# Mutations in a helical minibinder against a Botrimarina gamma-glutamylcyclotransferase family protein

The binder covered a patch of strands and loops on its target, a gamma-glutamylcyclotransferase family protein from Botrimarina. Valines and prolines gave the patch a nonpolar centre, bordered by charged residues. All structures and effects reported here are model predictions, plausible but untested by experiment.

Target sequence: MSDACDHLFVYGTLKSGFDNAHAIALRHAATLVGPAVLCGRMYLVQGPRGSMRYPAVTEPLHDSDTVRGELYRLHDERVLSRLDLYEGCGPVSPTPHEYRRVVAEVVVNPTEAMLAYVYLYSGPTDGLRRLEKGVFPPVASSP

Starting binder sequence: SEEELEELEEREDIAAGALAMFVAIHKVLKKFGPKIDPKTWKKLKKVLNEAWNEVLEELEELEREIEEAEEEIEREERQ

A model of the two together, with the target as the first chain:
């Protein structure tokens, strides 16, 4: 009962196609279940000084707003403390937090949904480019 | 070619719309699924889940094809 949720939905740089230290740590602490869809709206955030771009997902504005991502089953939930710091929403992270970890329903197929942790964007969306297809694409030629 | 890329992107838009429709269908099935007899429900699940998987596979393939088409256009522009 203490584990209300043991899944994590990722839609950005924590997806299986990325090789940063945090994505690797997630893969060591979890098993990839597969693709899943979250009801949500995705934007593209440009890092400072033209640095890496990263996705930001908020609650949906329309019933048709979807985000494609990956569902992980966590077997070592301690990884969440690391990921909270990476996402800037850990206990020592500066406020206001740009992301927050929530529990949301994700659709695995039309007859099955699961509760999963999700990092939702809490910052302003004015001026951000919307990713209308709801996918942050890994570039196949850029592992 | 630019025409090939535009065609691929249109197909991707249609497939993404289909995925969103299956999410909407999930919401309907969550509400009314328990009222469906078990034999019919089993057949419905199979058909819908197969179609969902086909859409996901189409999206993955289209995304690869789009990336390849974009790379080809970039190479042609540098010649």
């Amino acid at each position: 009962m203490s584990d209300a949720c043991d899944h994590l939905f990722v839609y950005g740089t924590l997806k299986s196609g990325f090789d940063n230290a945090h994505a690797i740590a997630l893969r060591h602490a979890a098993t990839l279940v597969g693709p899943a869809v979250l009801c949500g709206r995705m934007y593209l955030v440009q890092g400072p000084r033209g640095s890496m771009r990263y996705p930001a997902v908020t609650e949906p504005l329309h019933d048709s707003d979807t985000v494609r991502g990956e569902l992980y089953r966590l077997h070592d939930e301690r990884v969440l403390s690391r990921l909270d710091l990476y996402e800037g929403c850990g206990p020592v992270s500066p406020t206001p937090h740009e992301y927050r970890r929530v529990v949301a329903e994700v659709v695995v197929n039309p007859t099955e949904a699961m509760l999963a942790y999700v990092y939702l964007y809490s910052g302003p969306t004015d001026g951000l480019r919307r990713l209308e297809k709801g996918v942050f694409p890994p570039v196949a030629s850029s592992p | 070619s630019e025409e090939e890329l535009e065609e691929l992107e249109e197909r991707e838009d249609i497939a993404a719309g289909a995925l969103a429709m299956f999410v909407a269908i999930h919401k309907v099935l969550k509400k009314f699924g328990p009222k469906i007899d078990p034999k019919t429900w089993k057949k419905l699940k199979k058909v819908l889940n197969e179609a969902w998987n086909e859409v996901l596979e189409e999206l993955e393939e289209l995304e690869r094809e789009i990336e390849e088409a974009e790379e080809e256009i970039e190479r042609e522009e540098r010649q």

The 79-residue binder met this surface with two helices. Each step mutated the template, meaning the best design up to that point, and was compared with it.

## Step 1: p.Ala24Gln + p.His26Tyr

The helix 1 pair p.Ala24Gln + p.His26Tyr ranked better and became the template. Ala24 had no steady contact, whereas Gln24 hydrogen-bonded to the backbone of target Asp63. Tyr26 kept the histidine's packing against target Val107, Pro110 and Ala113 and extended it to Glu105, Thr111 and Glu112. It also traded a hydrogen bond to the target's Pro110 backbone for one to Glu105. Either mutation could have supplied the gain.

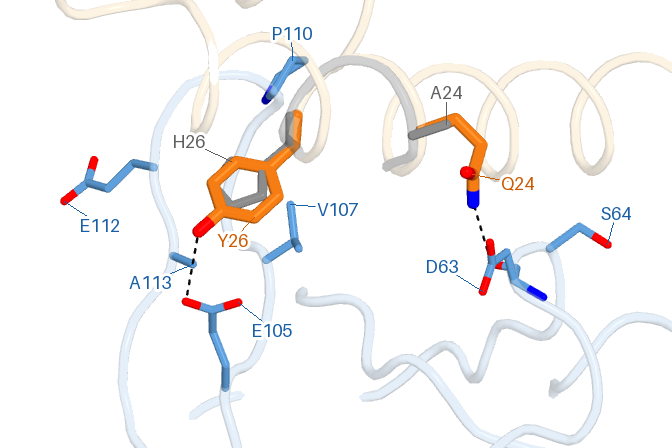
Binder p.Ala24Gln + p.His26Tyr, with old side chains in gray, new ones in orange, and target residues including Asp63, Glu105 and Pro110 in blue. Each close-up shows one of several predicted models, with close polar atoms joined by dashes; a bond that most other predictions lack is treated as absent in the text.

## Step 2: p.Val23Ala + p.Glu63Tyr

Predicted binding was far weaker with p.Val23Ala + p.Glu63Tyr, and both were dropped. Ala23 still touched target Val37 but no longer reached Thr66. On helix 2, Tyr63 exchanged a salt bridge with target Arg68 for packing against Val135 and Val139. The reduced packing at position 23, the lost charge pair, or both may have been responsible.

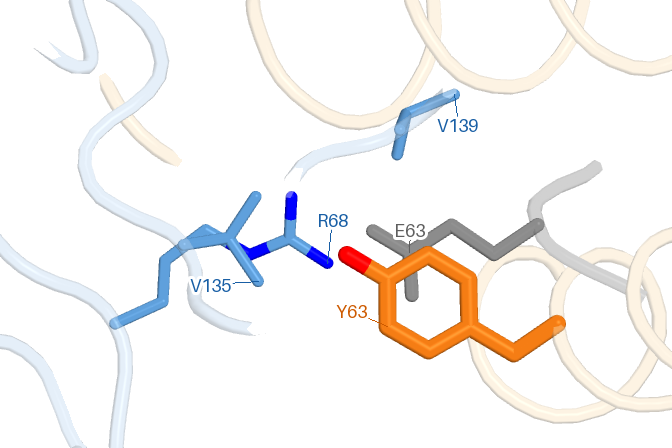
Binder p.Glu63Tyr with target Arg68, Val135 and Val139.

## Step 3: p.Val23Trp + p.Leu29Met

The design with p.Val23Trp + p.Leu29Met ranked far worse and was discarded. Trp23 left target Thr66, added Cys39 and Val107, and hydrogen-bonded to the Val37 backbone. Position 29 only grazed the target as either residue. Nearby, binder Leu19 lost target Val37, and binder Ala20 and Lys27 changed their contacts. The bulky indole may have crowded its neighbours, although it was not tested alone.

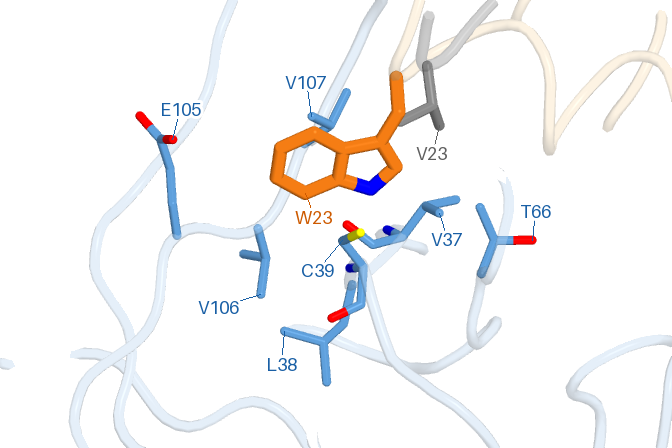
Binder p.Val23Trp with target Val37, Cys39, Thr66 and Val107.

## Step 4: p.Glu12Ser

With p.Glu12Ser, predicted binding was stronger, and the mutation joined the template. Glu12 had formed a salt bridge with target Lys133 and touched Val139, while Ser12 simply hydrogen-bonded to Lys133. Because binder Asp13 already paired with that lysine, a small neutral partner may have suited it better than a second acid.

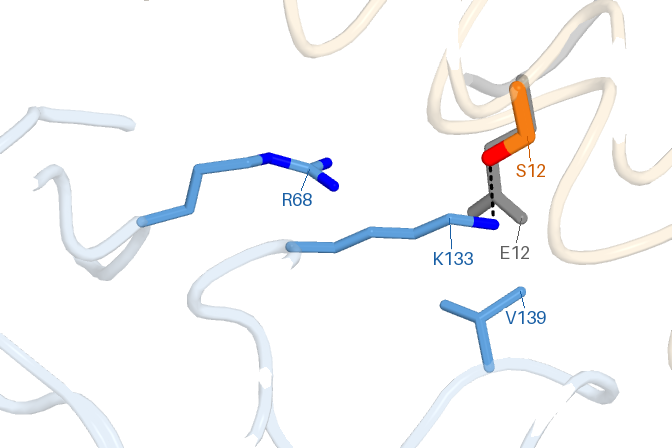
Binder p.Glu12Ser with target Arg68, Lys133 and Val139.

## Step 5: p.Phe22Leu

The mutation p.Phe22Leu left the ranking about the same and was not kept. Leucine rested on target Pro110 as phenylalanine had, suggesting that this contact needed no aromatic ring. Binder Tyr26 lost target Glu112, and binder Asn49 lost its hydrogen bond to target Thr111, without evident cost.

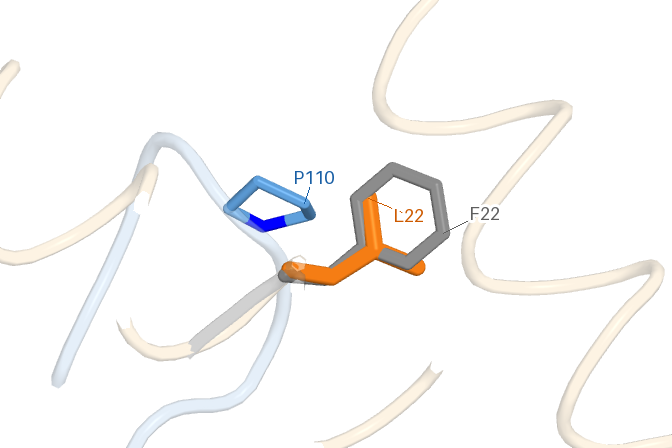
Binder p.Phe22Leu with target Pro110.

## Step 6: p.Tyr26Arg

Predicted binding weakened with p.Tyr26Arg, so tyrosine stayed. Arginine replaced the hydrogen bond to target Glu105 with a salt bridge but gave up packing against Glu105, Thr111 and Glu112. A charge pair apparently could not make up for a broad ring lying across this surface.

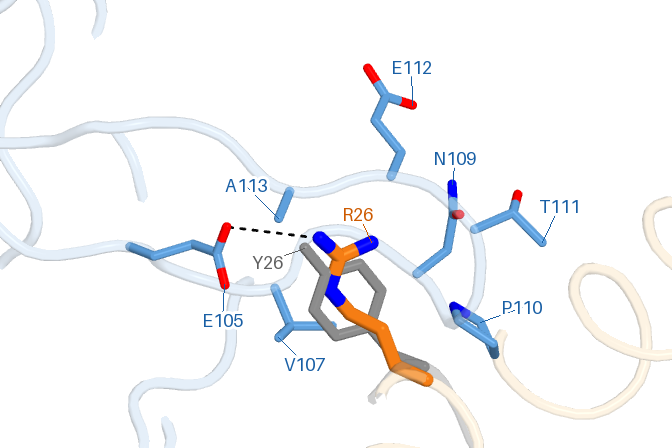
Binder p.Tyr26Arg with target Glu105, Val107 and Asn109 through Ala113.

## Step 7: p.Phe22Tyr

The p.Phe22Tyr design ranked about level with the template, which was retained. Both rings lay against target Pro110, and the added hydroxyl found no partner on the target.

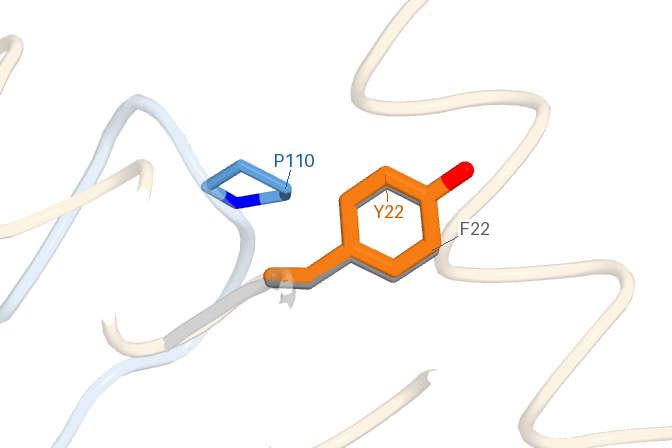
Binder p.Phe22Tyr with target Pro110.

## Step 8: p.Trp52His

On helix 2, p.Trp52His ranked worse and was rejected. Tryptophan had spanned target Val37 and Val107 through Pro110, with a hydrogen bond to the Val108 backbone. Histidine reached only target Asn109 and Pro110, and binder Ser12, Leu19 and Glu63 also lost contacts. The smaller, more polar ring probably left the valine patch poorly covered.

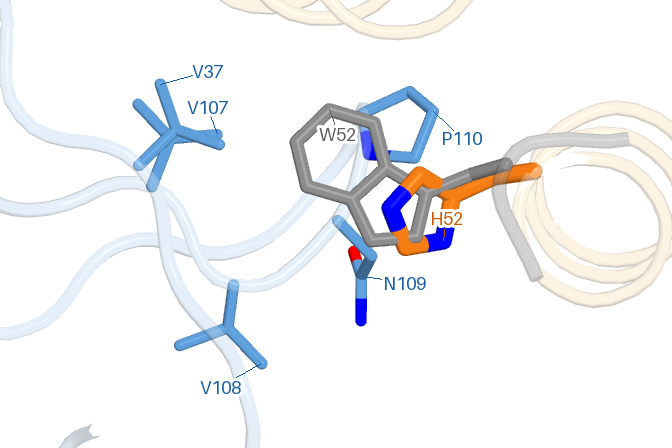
Binder p.Trp52His with target Val37 and Val107 through Pro110.

## Step 9: p.Asp13Gln

Predicted binding was essentially unchanged by p.Asp13Gln, and aspartate remained. Its salt bridge to target Lys133 gave way to a glancing contact. That pair may have contributed little, as is common when water competes for charged groups.

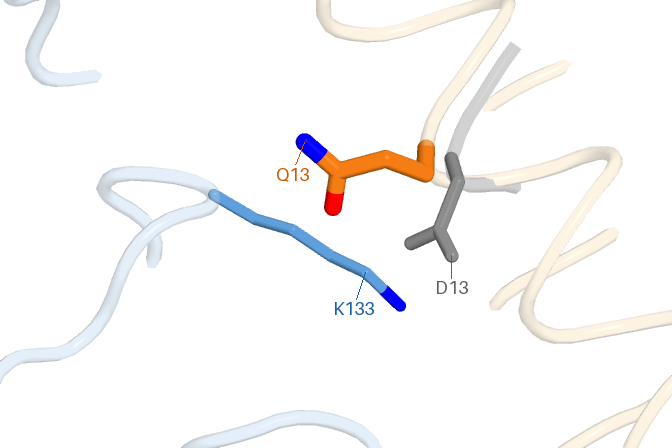
Binder p.Asp13Gln with target Lys133.

## Step 10: p.Glu9Gly + p.Asn49Leu

Together, p.Glu9Gly + p.Asn49Leu ranked worse, and neither was kept. Glu9 had lain against target Ala140 and Ser141, whereas glycine hardly reached the target. On helix 2, Leu49 retained target Asn109 but could not hydrogen-bond to Thr111. That bond had been dispensable in step 5, so glycine's tendency to destabilize helices is a plausible cause, though the mutations were not separated.

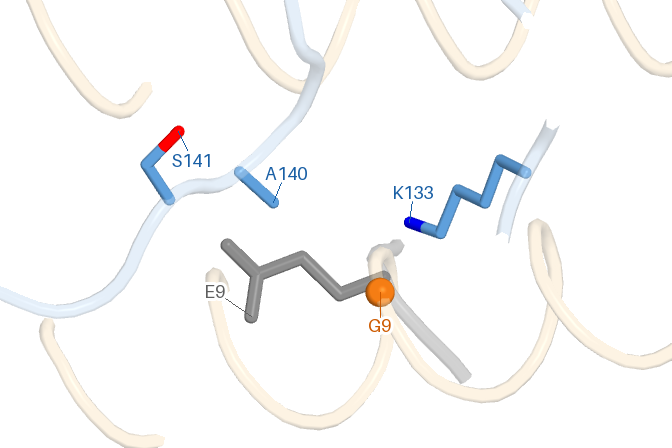
Binder p.Glu9Gly with target Lys133, Ala140 and Ser141.

## Step 11: p.Glu70Ile

Introducing p.Glu70Ile made no appreciable difference to the ranking, and the template stood. Both side chains touched target Ala140 from late in helix 2, so this contact seemed indifferent to charge.

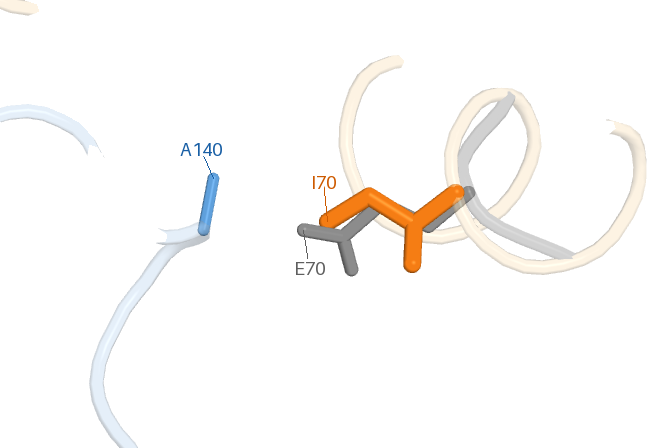
Binder p.Glu70Ile with target Ala140.

## Step 12: p.Gln24Phe + p.Tyr26Phe

The combination p.Gln24Phe + p.Tyr26Phe gave weaker predicted binding and was set aside. Phe24 lost the hydrogen bond to the backbone of target Asp63 and made no lasting contact. Phe26 preserved tyrosine's packing but lacked the hydroxyl that bonded to target Glu105. Binder Asn49 also lost its bond to target Thr111. Polar contacts therefore probably mattered at position 24, position 26 or both.

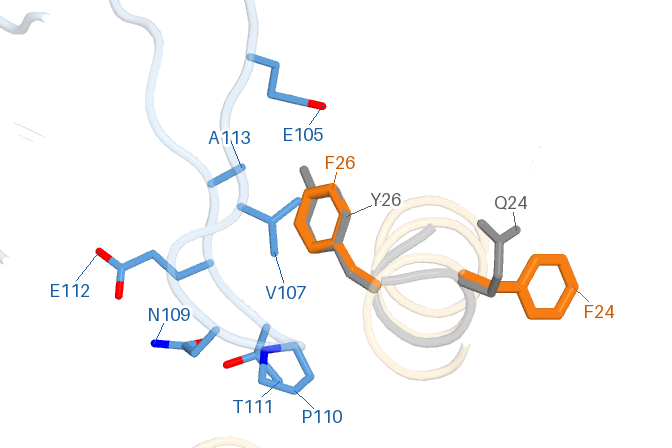
Binder p.Gln24Phe + p.Tyr26Phe with target Glu105, Val107 and Asn109 through Ala113.

## Step 13: p.Glu9Asn + p.Ala16Val

Predicted binding was stronger with p.Glu9Asn + p.Ala16Val, and both were carried forward. Asn9 withdrew from target Ala140 and Ser141 and only brushed Lys133. Val16 packed against that lysine, where alanine had made no steady contact, and binder Ala20 gained target Ser64. Nonpolar contact with the lysine's hydrocarbon stem may have helped, but neither mutation was tested singly.

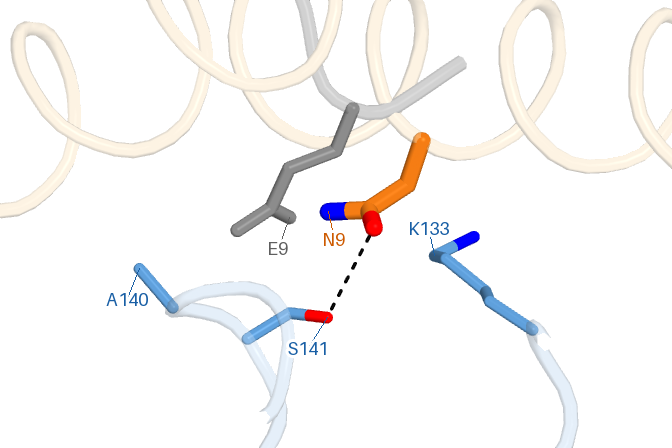
Binder p.Glu9Asn with target Lys133, Ala140 and Ser141.

## Step 14: p.Leu59Phe

The helix 2 mutation p.Leu59Phe ranked worse, so leucine stayed. Both residues leaned on target Arg68, and the only contact lost was the hydrogen bond from binder Glu70 to the backbone of target Ser141. The contacts did not clearly explain the decline.

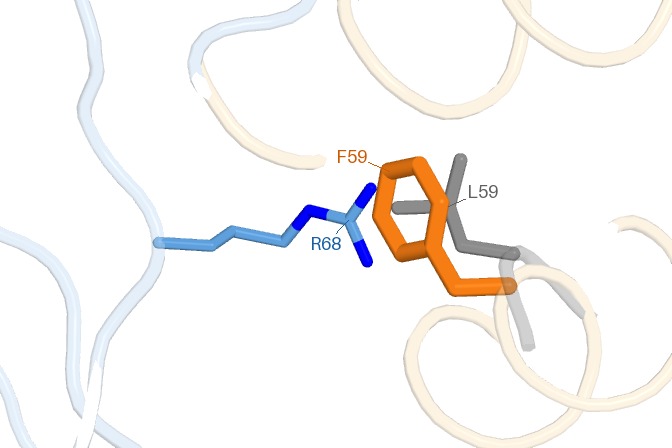
Binder p.Leu59Phe with target Arg68.

## Step 15: p.Phe22Leu

Repeated on the newer template, p.Phe22Leu again ranked about the same and was not adopted. As before, packing against target Pro110 persisted while binder Asn49 lost its hydrogen bond to target Thr111.

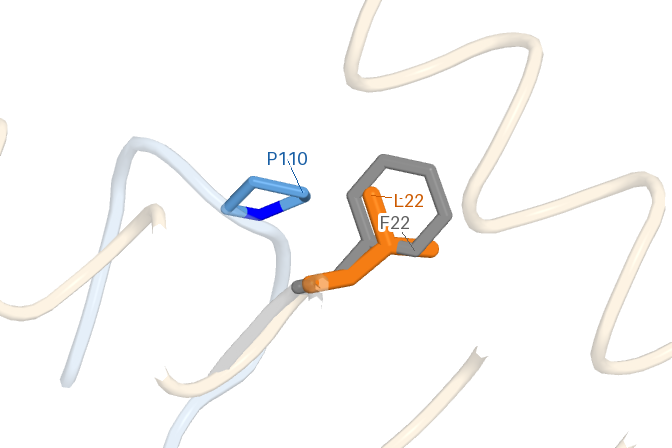
Binder p.Phe22Leu with target Pro110.

## Step 16: p.Glu63Asp

Predicted binding held steady with p.Glu63Asp, and glutamate was retained. The shorter acid preserved both the salt bridge to target Arg68 and the contact with Val139. Binder Ile66 gained target Ala140, and binder Glu70 moved its hydrogen bond from the backbone of target Ser141 to that of Ala140. Either acid appeared long enough to pair with the arginine.

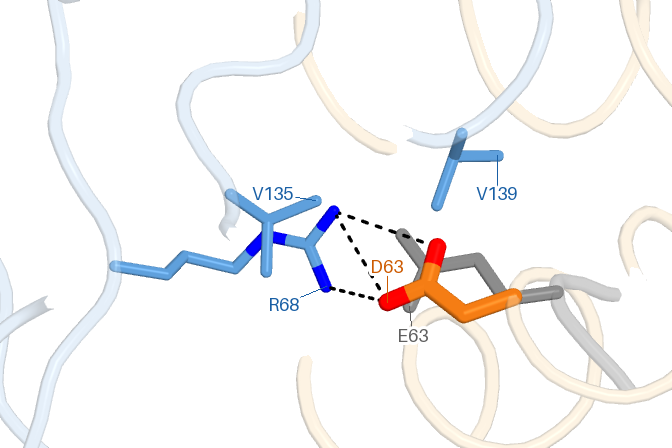
Binder p.Glu63Asp with target Arg68, Val135 and Val139.

## Step 17: p.Lys30Arg + p.Glu70Pro

The pair p.Lys30Arg + p.Glu70Pro ranked about even with the template and did not replace it. Arg30 maintained the lysine's salt bridge to target Glu105. Pro70 lost glutamate's contacts with target Ala140 and Ser141, the binder shifted on the surface, and its Asn9 reached target Ser141. Proline usually disrupts helices but may have been tolerated this close to the chain's end.

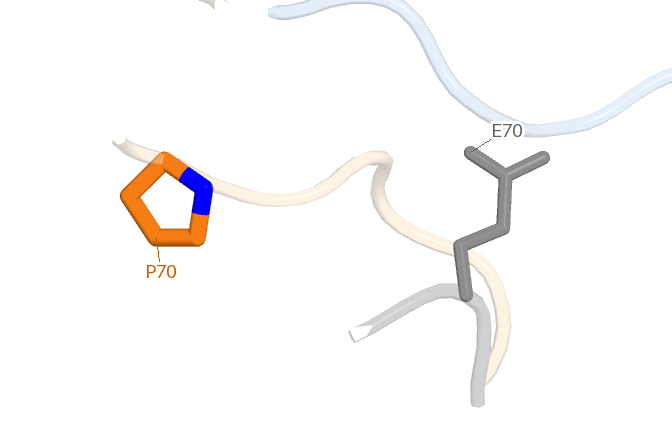
Binder p.Glu70Pro, with the old binder overlaid on the new pose and no target residue near enough to draw.

## Step 18: p.Lys27Phe

With p.Lys27Phe, predicted binding was about the same, and the template was unchanged. Phenylalanine settled against target Cys39, which lysine had only skimmed. Binder Gln24 gained packing against target Asp63, while binder Glu70 lost its hydrogen bond to target Ser141. The added contacts brought no net benefit.

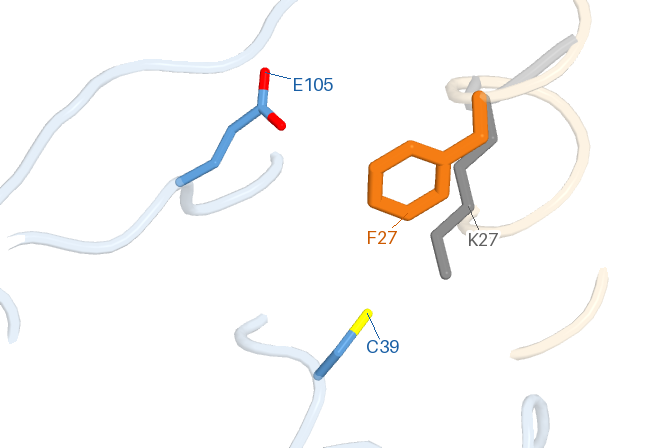
Binder p.Lys27Phe with target Cys39 and Glu105.

## Final design: p.Glu9Asn + p.Glu12Ser + p.Ala16Val + p.Ala24Gln + p.His26Tyr

The best design overall combined the mutations from steps 1, 4 and 13. It ranked far better than the starting binder, and its interface was predicted with confidence.

Final binder sequence: SEEELEELNERSDIAVGALAMFVQIYKVLKKFGPKIDPKTWKKLKKVLNEAWNEVLEELEELEREIEEAEEEIEREERQ

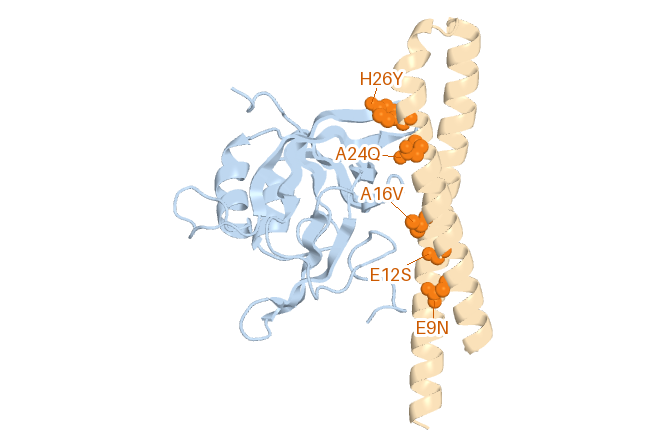
The final complex, with the target in pale blue, the binder in pale orange, and side chains that differ from the start as orange spheres.

At the centre of the site, the predictions favored large aromatic residues that could also hydrogen-bond. Binder Trp52 covered the target's valine patch and bonded to its Val108 backbone, while binder Tyr26 lay across the target's Pro110 loop and bonded to its Glu105. Medium-sized aliphatic residues suited binder positions 23 and 59, against target Val37 and Arg68 respectively. Position 22 accepted leucine, phenylalanine or tyrosine.

Around the edge, the predictions favored binder Ser12 beside target Lys133. Binder Val16, Gln24 and an acid at position 63 facing target Arg68 were also preferred, though only on evidence from paired mutations. Positions 13, 27 and 70 tolerated the changes tried, and position 30 took lysine or arginine.

The predictions argued against His52, Arg26 and Phe59 in the binder. Less directly, they counselled against shrinking or greatly enlarging Val23, removing the hydrogen-bonding groups at 24 and 26 together, and combining Gly9 with Leu49.